# Greasy Patches and Scattered Charges: A Helical Minibinder on a WhiB-Family Regulator

The target was a WhiB family transcriptional regulator from Nocardia, one of a family known for binding iron-sulfur clusters. All structures and binding outcomes here were computed; nothing was measured.

Target sequence: MSNPILHADRACKDIPLDVFFPPSRQVRRVQQAQVICAGCPVRRQCAEWAAPLVEVQDLIDCVIAGVQVPIYHTSAKYQARRKAAVAELQDIAAGRDAVEAGTEAA

Starting binder, a 76-residue minibinder: SEEEEEVEILREQMKRLARFLKRMPDLSKEEAEAIFRVKAESSIEDYARQGKLKPEQIEELRRIRQEIYFAILASN

The site posed a mixed chemical problem. Target residues Ile5, Leu17, Phe21, Ile60, Ile71 and Tyr72 offered a broad, uneven nonpolar surface, much of it on loops. Set among them were acidic Asp18, Asp58 and Asp61, basic Arg25, and exposed backbone able to hydrogen-bond. A binder therefore had to bury greasy side chains while still answering charges and polar groups. The starting design did so with helix 1, helix 2 and the loop between them.

Each variant was built on the incumbent, the best design so far, and its substitutions were carried forward only if it was predicted to bind better.

## 1. p.Lys39Arg

Swapping in p.Lys39Arg was predicted to leave the design a weaker binder of the target. Lys39, on helix 2 of the binder, had packed against target Phe21, Pro22 and Asp61, paired its charge with Asp61, and hydrogen-bonded to the backbone of Pro22 and Asp61. Arg39 kept the salt bridge and touched Phe21 and Pro23, but the backbone hydrogen bonds were gone. Their loss probably outweighed the conserved charge. Lys39 stayed.

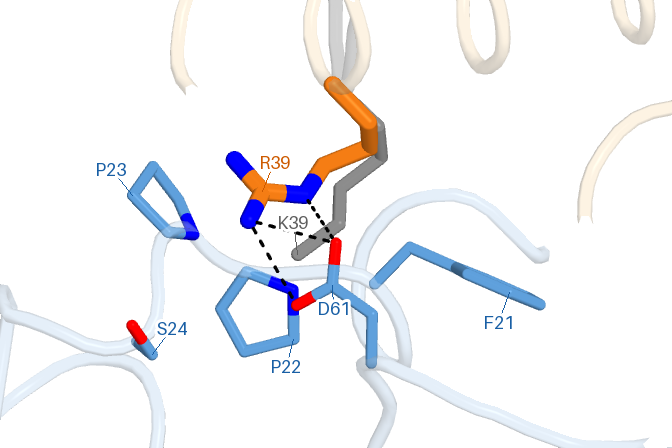
Close-up of p.Lys39Arg, with the old side chain in gray, the new one in orange and target residues Phe21, Pro22, Pro23, Ser24 and Asp61 in blue. In every panel, a dashed line is a polar contact in that particular model; some don't hold up in repeat predictions, and the text doesn't count them.

## 2. p.Arg23Glu

Binding was evaluated for p.Arg23Glu, which was predicted neither to help nor to hurt. Arg23, near the end of helix 1, had only grazed target Leu53 and Asp58, and Glu23 made no lasting contact at all. Even a reversal of charge probably mattered little where the side chain had so slight a hold. The incumbent was unchanged.

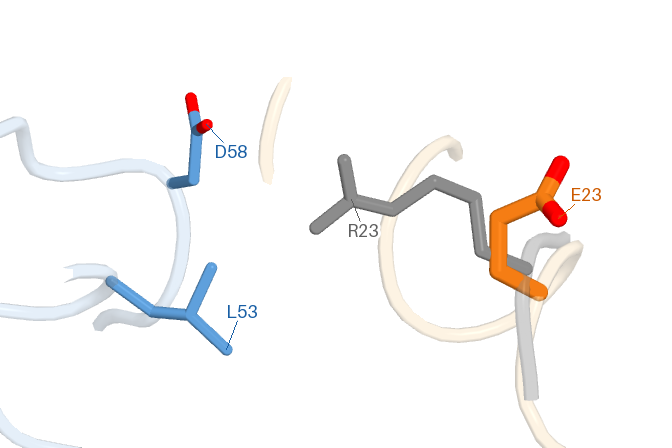
Close-up of p.Arg23Glu near target residues Leu53 and Asp58.

## 3. p.Gln13Phe/p.Phe20Trp/p.Lys39Tyr

Looking at p.Gln13Phe/p.Phe20Trp/p.Lys39Tyr, the predicted binding verdict was strongly unfavorable. On helix 1, Gln13 had lain against target Ile60, Ile71 and Tyr72, and Phe20 against Phe21, Trp49 and Leu59. Lys39 had its salt bridge to Asp61. The model gave no trustworthy placement for the variant, so its new contacts cannot be described. Tyr39 would have given up the positive charge facing Asp61, a plausible cost, but the three changes cannot be separated. None was kept.

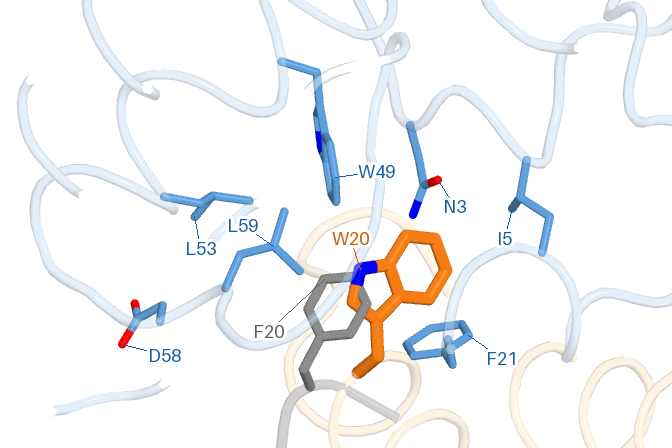
Close-up of p.Phe20Trp with target residues Asn3, Ile5, Phe21, Trp49, Leu53, Asp58 and Leu59.

## 4. p.Ile9Thr/p.Arg16Val/p.Phe20Trp

Benchmarked against the incumbent, the p.Ile9Thr/p.Arg16Val/p.Phe20Trp variant was predicted to rank far lower for binding. All three positions lie on helix 1. Ile9 had packed on target Tyr72, His73 and Thr74; Arg16 had lain on Tyr72 and hydrogen-bonded to the backbone of Val56 and Gln57; Phe20 had covered Phe21, Trp49 and Leu59. No reliable docked structure emerged. Val16 cannot form the hydrogen bonds of the arginine side chain, which may have contributed, though the blame cannot be assigned. The incumbent stood.

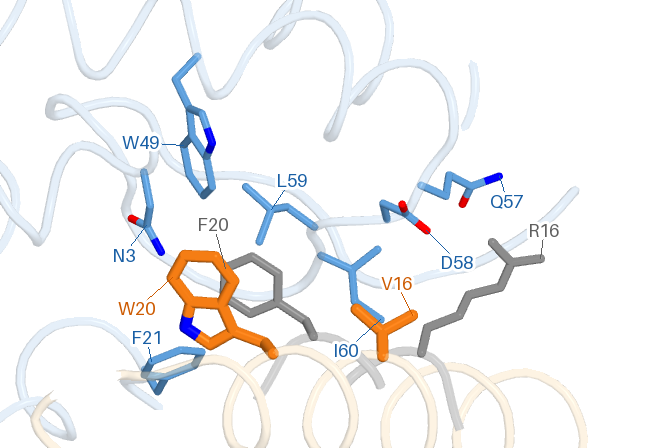
Close-up of p.Phe20Trp and p.Arg16Val with target residues Asn3, Phe21, Trp49, Gln57, Asp58, Leu59 and Ile60.

## 5. p.Gln13Met

Swapping in p.Gln13Met was predicted to leave the design about as good a binder of the target as before. Gln13 had rested on target Ile60, Ile71 and Tyr72; Met13 held Ile60 and Tyr72 but let go of Ile71. The two side chains are similar in size, and the nonpolar methionine probably made up for the lost contact. Gln13 remained in the incumbent.

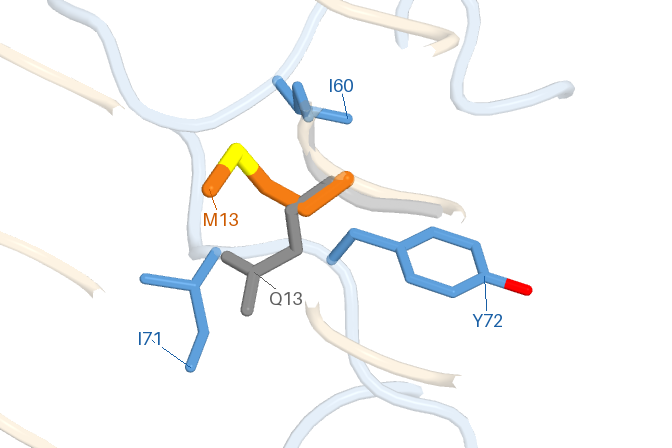
Close-up of p.Gln13Met with target residues Ile60, Ile71 and Tyr72.

## 6. p.Glu12Ile/p.Arg16Asn/p.Arg49Met

Binding was evaluated for p.Glu12Ile/p.Arg16Asn/p.Arg49Met, which was predicted to hurt it badly. Glu12 had packed on target Tyr72 from helix 1, beside Arg16 with its hydrogen bonds to the backbone of Val56 and Gln57. Arg49, on helix 2, had sat near Arg25 of the target, a pairing of like charges. The variant's pose was too uncertain to read. Asn16, shorter and uncharged, may not have reached the backbone groups that Arg16 had engaged, but no single change can be held responsible. All three were dropped.

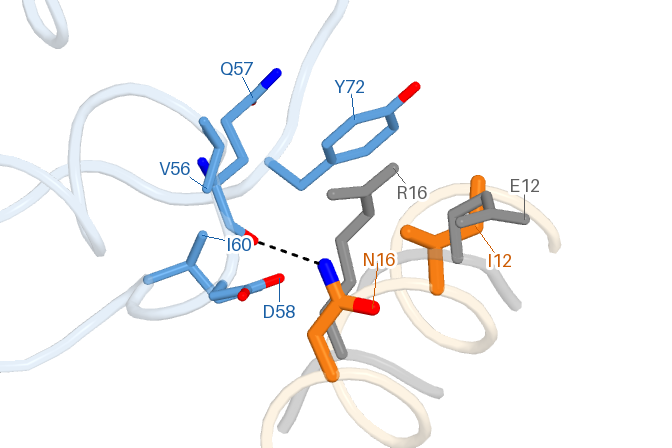
Close-up of p.Arg16Asn and p.Glu12Ile with target residues Val56, Gln57, Asp58, Ile60 and Tyr72.

## 7. p.Ile9Met/p.Gln13Lys/p.Arg23Tyr

Looking at p.Ile9Met/p.Gln13Lys/p.Arg23Tyr, the predicted verdict was again strongly unfavorable. Ile9 had packed on target Tyr72, His73 and Thr74, and Gln13 on Ile60, Ile71 and Tyr72, while Arg23 had made only light contact with Leu53 and Asp58. The prediction offered no dependable view of the replacements. A charged lysine at position 13 would have been a poor match for the largely nonpolar residues there, one possible cause among three substitutions. The incumbent was retained.

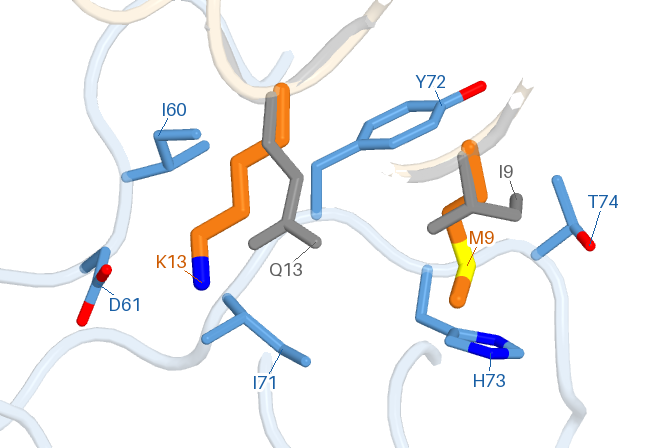
Close-up of p.Gln13Lys and p.Ile9Met, the variant laid onto the earlier design's pose, with target residues Ile60, Asp61, Ile71, Tyr72, His73 and Thr74.

## 8. p.Gln13Tyr/p.Leu27Val/p.Lys39Arg

Benchmarked against the incumbent, the p.Gln13Tyr/p.Leu27Val/p.Lys39Arg variant was predicted to rank higher for binding. Tyr13 kept the contacts of Gln13 with target Ile60, Ile71 and Tyr72, and added packing and a hydrogen bond to Asp61. In the interhelical loop, Val27 still packed on Leu17. Arg39 kept Phe21 and the Asp61 salt bridge but lost its predecessor's backbone hydrogen bonds. Elsewhere, Arg16 gained a salt bridge with Asp58.

Tyrosine combines an aromatic ring with a polar hydroxyl, which probably suited this mixed patch. Since p.Lys39Arg alone had been predicted to weaken binding, the gain more likely came from the other changes or from the combination, though no variant isolated it. All three substitutions were carried forward.

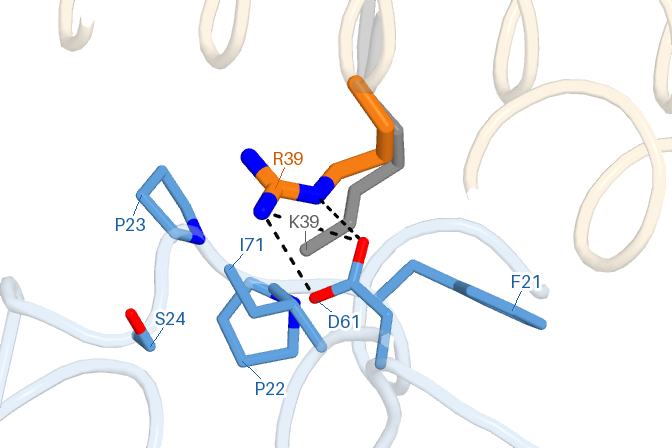
Close-up of p.Lys39Arg with target residues Phe21, Pro22, Pro23, Ser24, Asp61 and Ile71.

## 9. p.Arg49Ala

Swapping in p.Arg49Ala was predicted to leave the design an equally good binder of the target. Arg49, on helix 2, had stood close to target Arg25, where like charges repel; Ala49 made no lasting contact. Removing that repulsion might have been expected to help, but the contacts do not show why it brought no gain. Arg49 was kept.

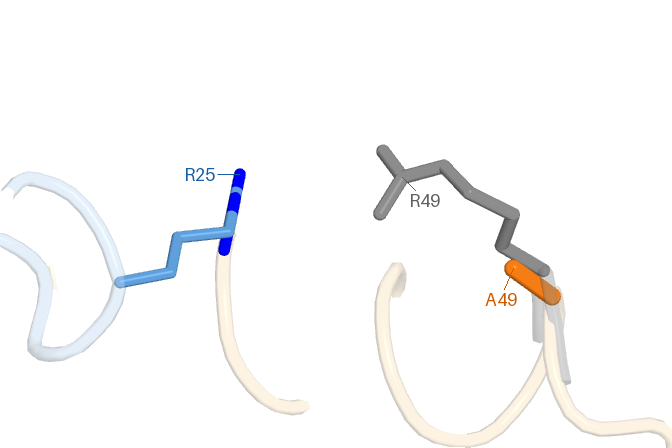
Close-up of p.Arg49Ala with target residue Arg25.

## 10. p.Glu6Ala/p.Leu21Ser/p.Arg49Asn

Binding was evaluated for p.Glu6Ala/p.Leu21Ser/p.Arg49Asn, which was predicted to hurt it severely. Glu6, early in helix 1, had brushed target His73; Leu21, farther along, had packed on Phe21; Arg49 had faced Arg25. No usable pose was obtained. Serine is small and polar, a weak substitute for leucine against an aromatic ring, so position 21 is a reasonable suspect, though not an isolated one. The incumbent carried on unchanged.

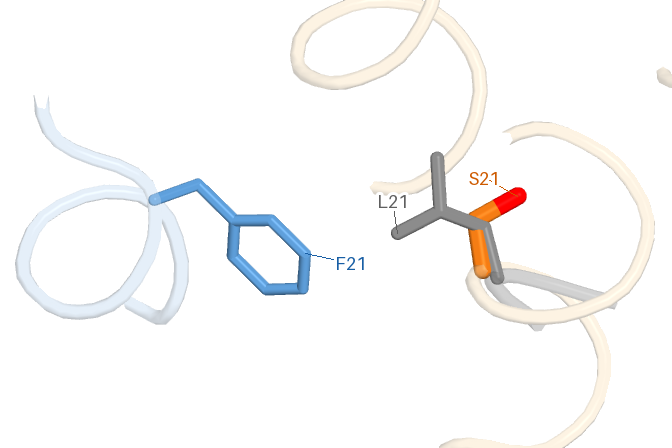
Close-up of p.Leu21Ser with target residue Phe21.

## 11. p.Phe20Leu/p.Arg23Lys/p.Glu59Arg

Looking at p.Phe20Leu/p.Arg23Lys/p.Glu59Arg, the predicted verdict was neutral. Phe20 had packed on target Phe21, Leu59 and Cys62; Leu20 held the first two and lost Cys62. Arg23 had made only slight contact with Asn3 and Asp58, and Lys23 made none that lasted. Position 59, on helix 3, was away from the target before and after. Leucine, still nonpolar, probably preserved enough of the greasy contact. None of the three entered the incumbent.

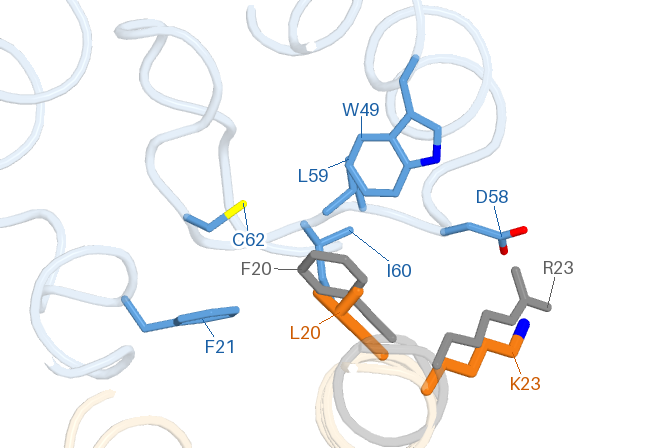
Close-up of p.Phe20Leu and p.Arg23Lys with target residues Phe21, Trp49, Asp58, Leu59, Ile60 and Cys62.

## 12. p.Tyr13Trp/p.Asp46Ser/p.Tyr47Ala

Benchmarked against the incumbent, the p.Tyr13Trp/p.Asp46Ser/p.Tyr47Ala variant was predicted to rank far lower for binding. Trp13 reproduced every contact of Tyr13, including the hydrogen bond to target Asp61. On helix 2, however, Ser46 lost the salt bridge of Asp46 with Arg25 and barely reached it, while Ala47 lost the hydrogen bond between Tyr47 and His73. Those two losses probably explain more than the tryptophan does, but their shares are unknown. The incumbent kept all three original residues.

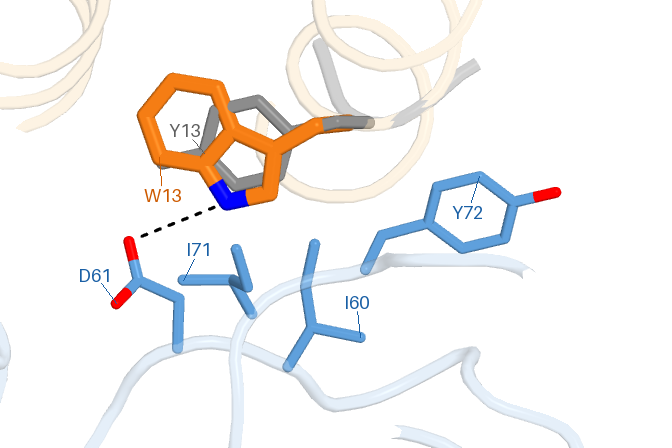
Close-up of p.Tyr13Trp with target residues Ile60, Asp61, Ile71 and Tyr72.

## 13. p.Arg16Tyr/p.Ile35Trp/p.Arg39Leu

Swapping in p.Arg16Tyr/p.Ile35Trp/p.Arg39Leu was predicted to leave the design a far weaker binder of the target. Arg16 had joined target Asp58 in a salt bridge and hydrogen-bonded to the backbone of Val56 and Gln57. Ile35, on helix 2, had packed on Leu17, Asp18 and Phe21, and Arg39 had paired with Asp61. The variant's arrangement could not be modelled with confidence. Two positive charges facing aspartates were removed together, a likely but unproven cause. The incumbent was untouched.

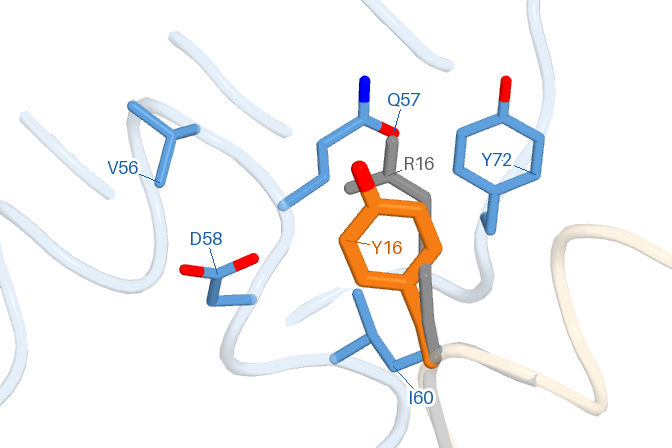
Close-up of p.Arg16Tyr, the variant laid onto the earlier design's pose, with target residues Val56, Gln57, Asp58, Ile60 and Tyr72.

## 14. p.Tyr13Val

Binding was evaluated for p.Tyr13Val, which was predicted to hurt it. Val13 still packed on target Ile60 and Tyr72, but lost contact with Ile71 and Asp61, along with the hydrogen bond to Asp61. Arg16 also lost its salt bridge with Asp58. Valine is smaller than tyrosine and has no polar group to offer, which probably accounts for the decline. Tyr13 stayed.

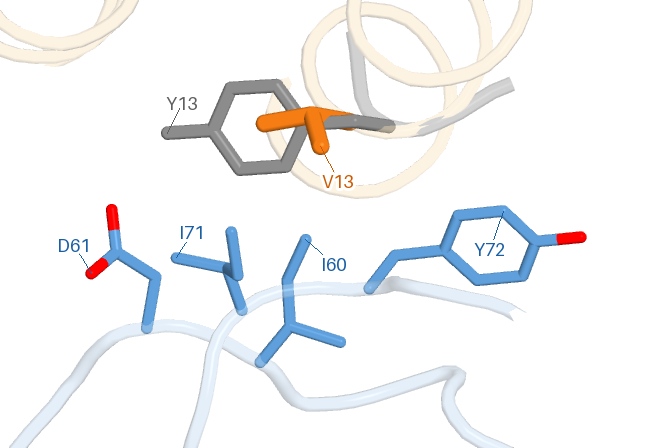
Close-up of p.Tyr13Val with target residues Ile60, Asp61, Ile71 and Tyr72.

## 15. p.Pro25His

Looking at p.Pro25His, the predicted verdict was neutral. Pro25, in the interhelical loop, had packed on target Asn3, Ile5 and Leu6, whereas His25 made no steady contact. Nearby, Val27 moved from Leu17 to Ile5, and binder residues Leu17 and Met24 lost their contact with target Phe21. So many losses would suggest weaker binding, and the contacts do not explain why none was predicted. Pro25 was retained.

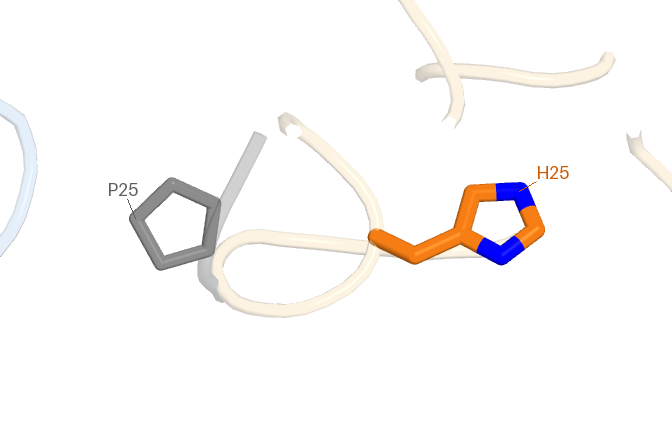
Close-up of p.Pro25His, the old binder laid onto the new pose, with no target residue close enough to be drawn.

## 16. p.Tyr47Phe

Benchmarked against the incumbent, the p.Tyr47Phe variant was predicted to rank higher for binding. Tyr47, on helix 2, had hydrogen-bonded with target His73. Phe47 gave up that bond and instead packed on Ile71, His73 and Tyr78. The exchange of a polar contact for broader nonpolar and aromatic packing probably favored the variant. Phe47 was carried forward in the new incumbent.

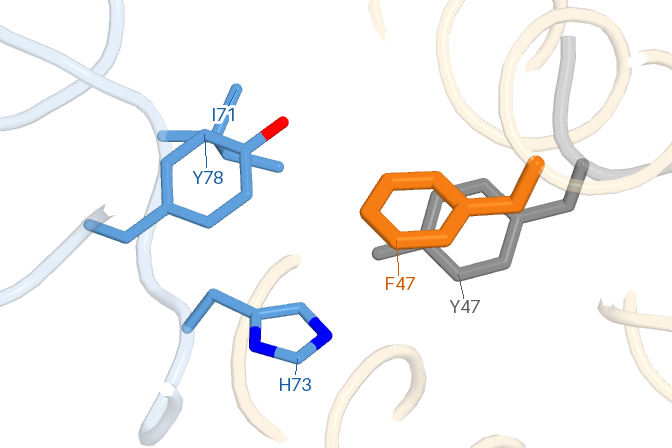
Close-up of p.Tyr47Phe with target residues Ile71, His73 and Tyr78.

## 17. p.Glu6Leu/p.Met24Ile/p.Ser75Asn

Swapping in p.Glu6Leu/p.Met24Ile/p.Ser75Asn was predicted to leave the design about as good a binder of the target as before. Glu6 had hydrogen-bonded with target His73, which Leu6 only skimmed. In the loop, Met24 had packed on Ile5 and Leu17; Ile24 kept Leu17 and exchanged Ile5 for Phe21. Position 75, near the end of the chain, had no steady contact either way. One nonpolar side chain probably served about as well as another at position 24. The incumbent did not change.

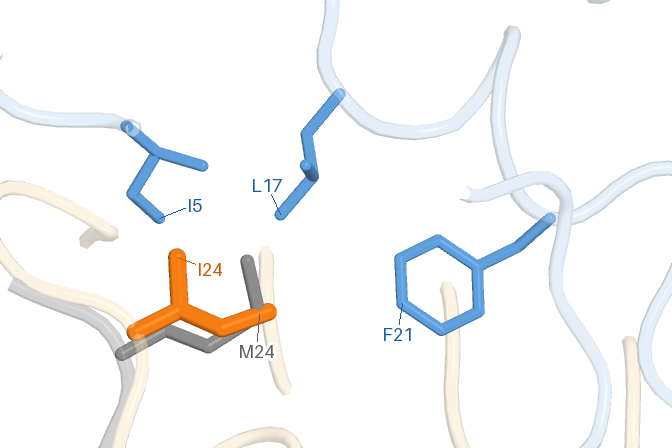
Close-up of p.Met24Ile with target residues Ile5, Leu17 and Phe21.

## 18. p.Ile9Val/p.Arg16Ala/p.Leu17Ala

Binding was evaluated for p.Ile9Val/p.Arg16Ala/p.Leu17Ala, which was predicted to hurt it greatly. Ile9 had packed on target Tyr72, His73 and Thr74. Arg16 had held Asp58 and the backbone of Val56 and Gln57, while the binder's Leu17 had touched Phe21, Ile60 and Asp61 only lightly. The replacements could not be placed reliably. Ala16 has neither the charge nor the hydrogen-bonding groups of arginine, probably a serious loss, though the other two changes may have added to it. All three were set aside.

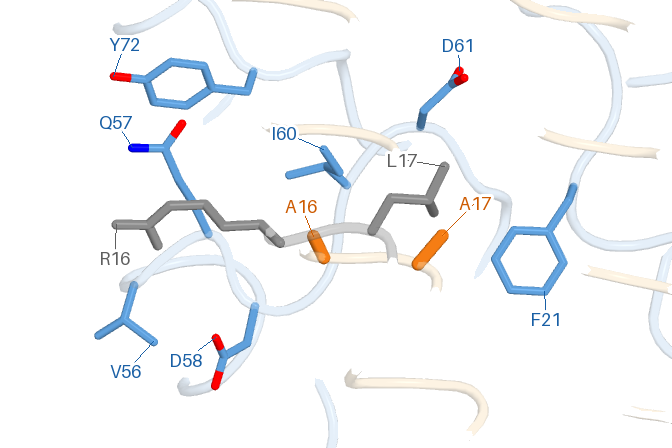
Close-up of p.Arg16Ala and p.Leu17Ala with target residues Phe21, Val56, Gln57, Asp58, Ile60, Asp61 and Tyr72.

## 19. p.Ile9Leu/p.Leu17Tyr/p.Phe20Leu

Looking at p.Ile9Leu/p.Leu17Tyr/p.Phe20Leu, the predicted verdict was strongly unfavorable. Leu9 kept target Tyr72 and His73 but lost Thr74. Tyr17 packed more firmly on Phe21, Ile60 and Asp61, and Leu20 exchanged Cys62 for Ile60. Elsewhere, Glu6 lost its hydrogen bond with His73 and Glu31 its contact with the target's Leu17, while Arg39 gained hydrogen bonds to the backbone of Phe21 and Pro22. The bulkier Tyr17 may have disturbed its surroundings, but the contacts do not account for so large a drop. The incumbent remained in place.

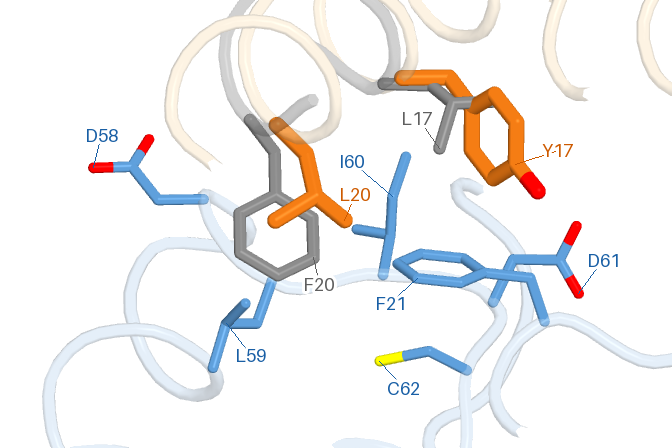
Close-up of p.Phe20Leu and p.Leu17Tyr with target residues Phe21, Asp58, Leu59, Ile60, Asp61 and Cys62.

## The best design and what the target wants

The best design was the p.Tyr47Phe variant, which also carried Tyr13, Val27 and Arg39. It was predicted to bind far better than the starting design.

Final binder: SEEEEEVEILREYMKRLARFLKRMPDVSKEEAEAIFRVRAESSIEDFARQGKLKPEQIEELRRIRQEIYFAILASN

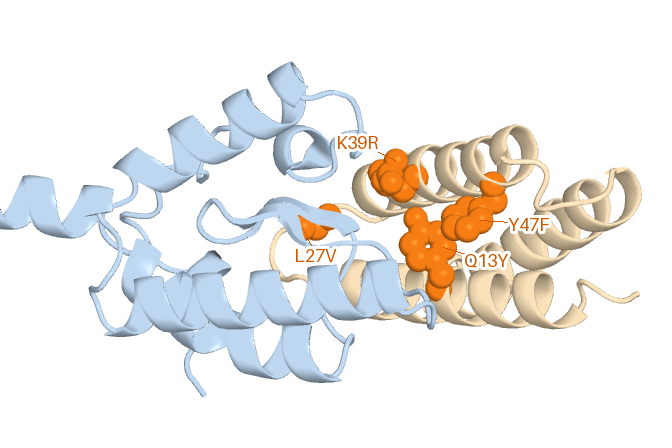
The whole final complex, with the target in pale blue, the binder in pale orange and the side chains that differ from the start as orange spheres.

The predictions favored a binder that matches this target's mixed surface. Position 13 seemed to want an aromatic side chain with a polar group: Tyr13 reached Ile60, Ile71, Tyr72 and Asp61, and valine in its place was predicted to be worse. Position 47 favored phenylalanine, packed against Ile71, His73 and Tyr78.

Arg16 appeared to be an anchor, through Asp58 and the backbone of Val56 and Gln57. Every variant that replaced it was predicted to be far worse, though always alongside other changes. Position 39 probably needs a positive charge for Asp61. Lysine was preferred to arginine in the starting design, and the choice was not retested in the later one.

Ile9, Leu21 and Ile35 are best left as nonpolar residues of similar shape, and Asp46 as the partner of Arg25, although these lessons rest on combined changes. Position 20 tolerated leucine in one combination but not in another. Positions 23, 25 and 49 looked more permissive, each accepting a single substitution with little predicted effect.

What the predictions advise against is removing the charges that face Asp58 and Asp61, shrinking the aromatic residue at position 13, and altering several contact residues of helix 1 at once.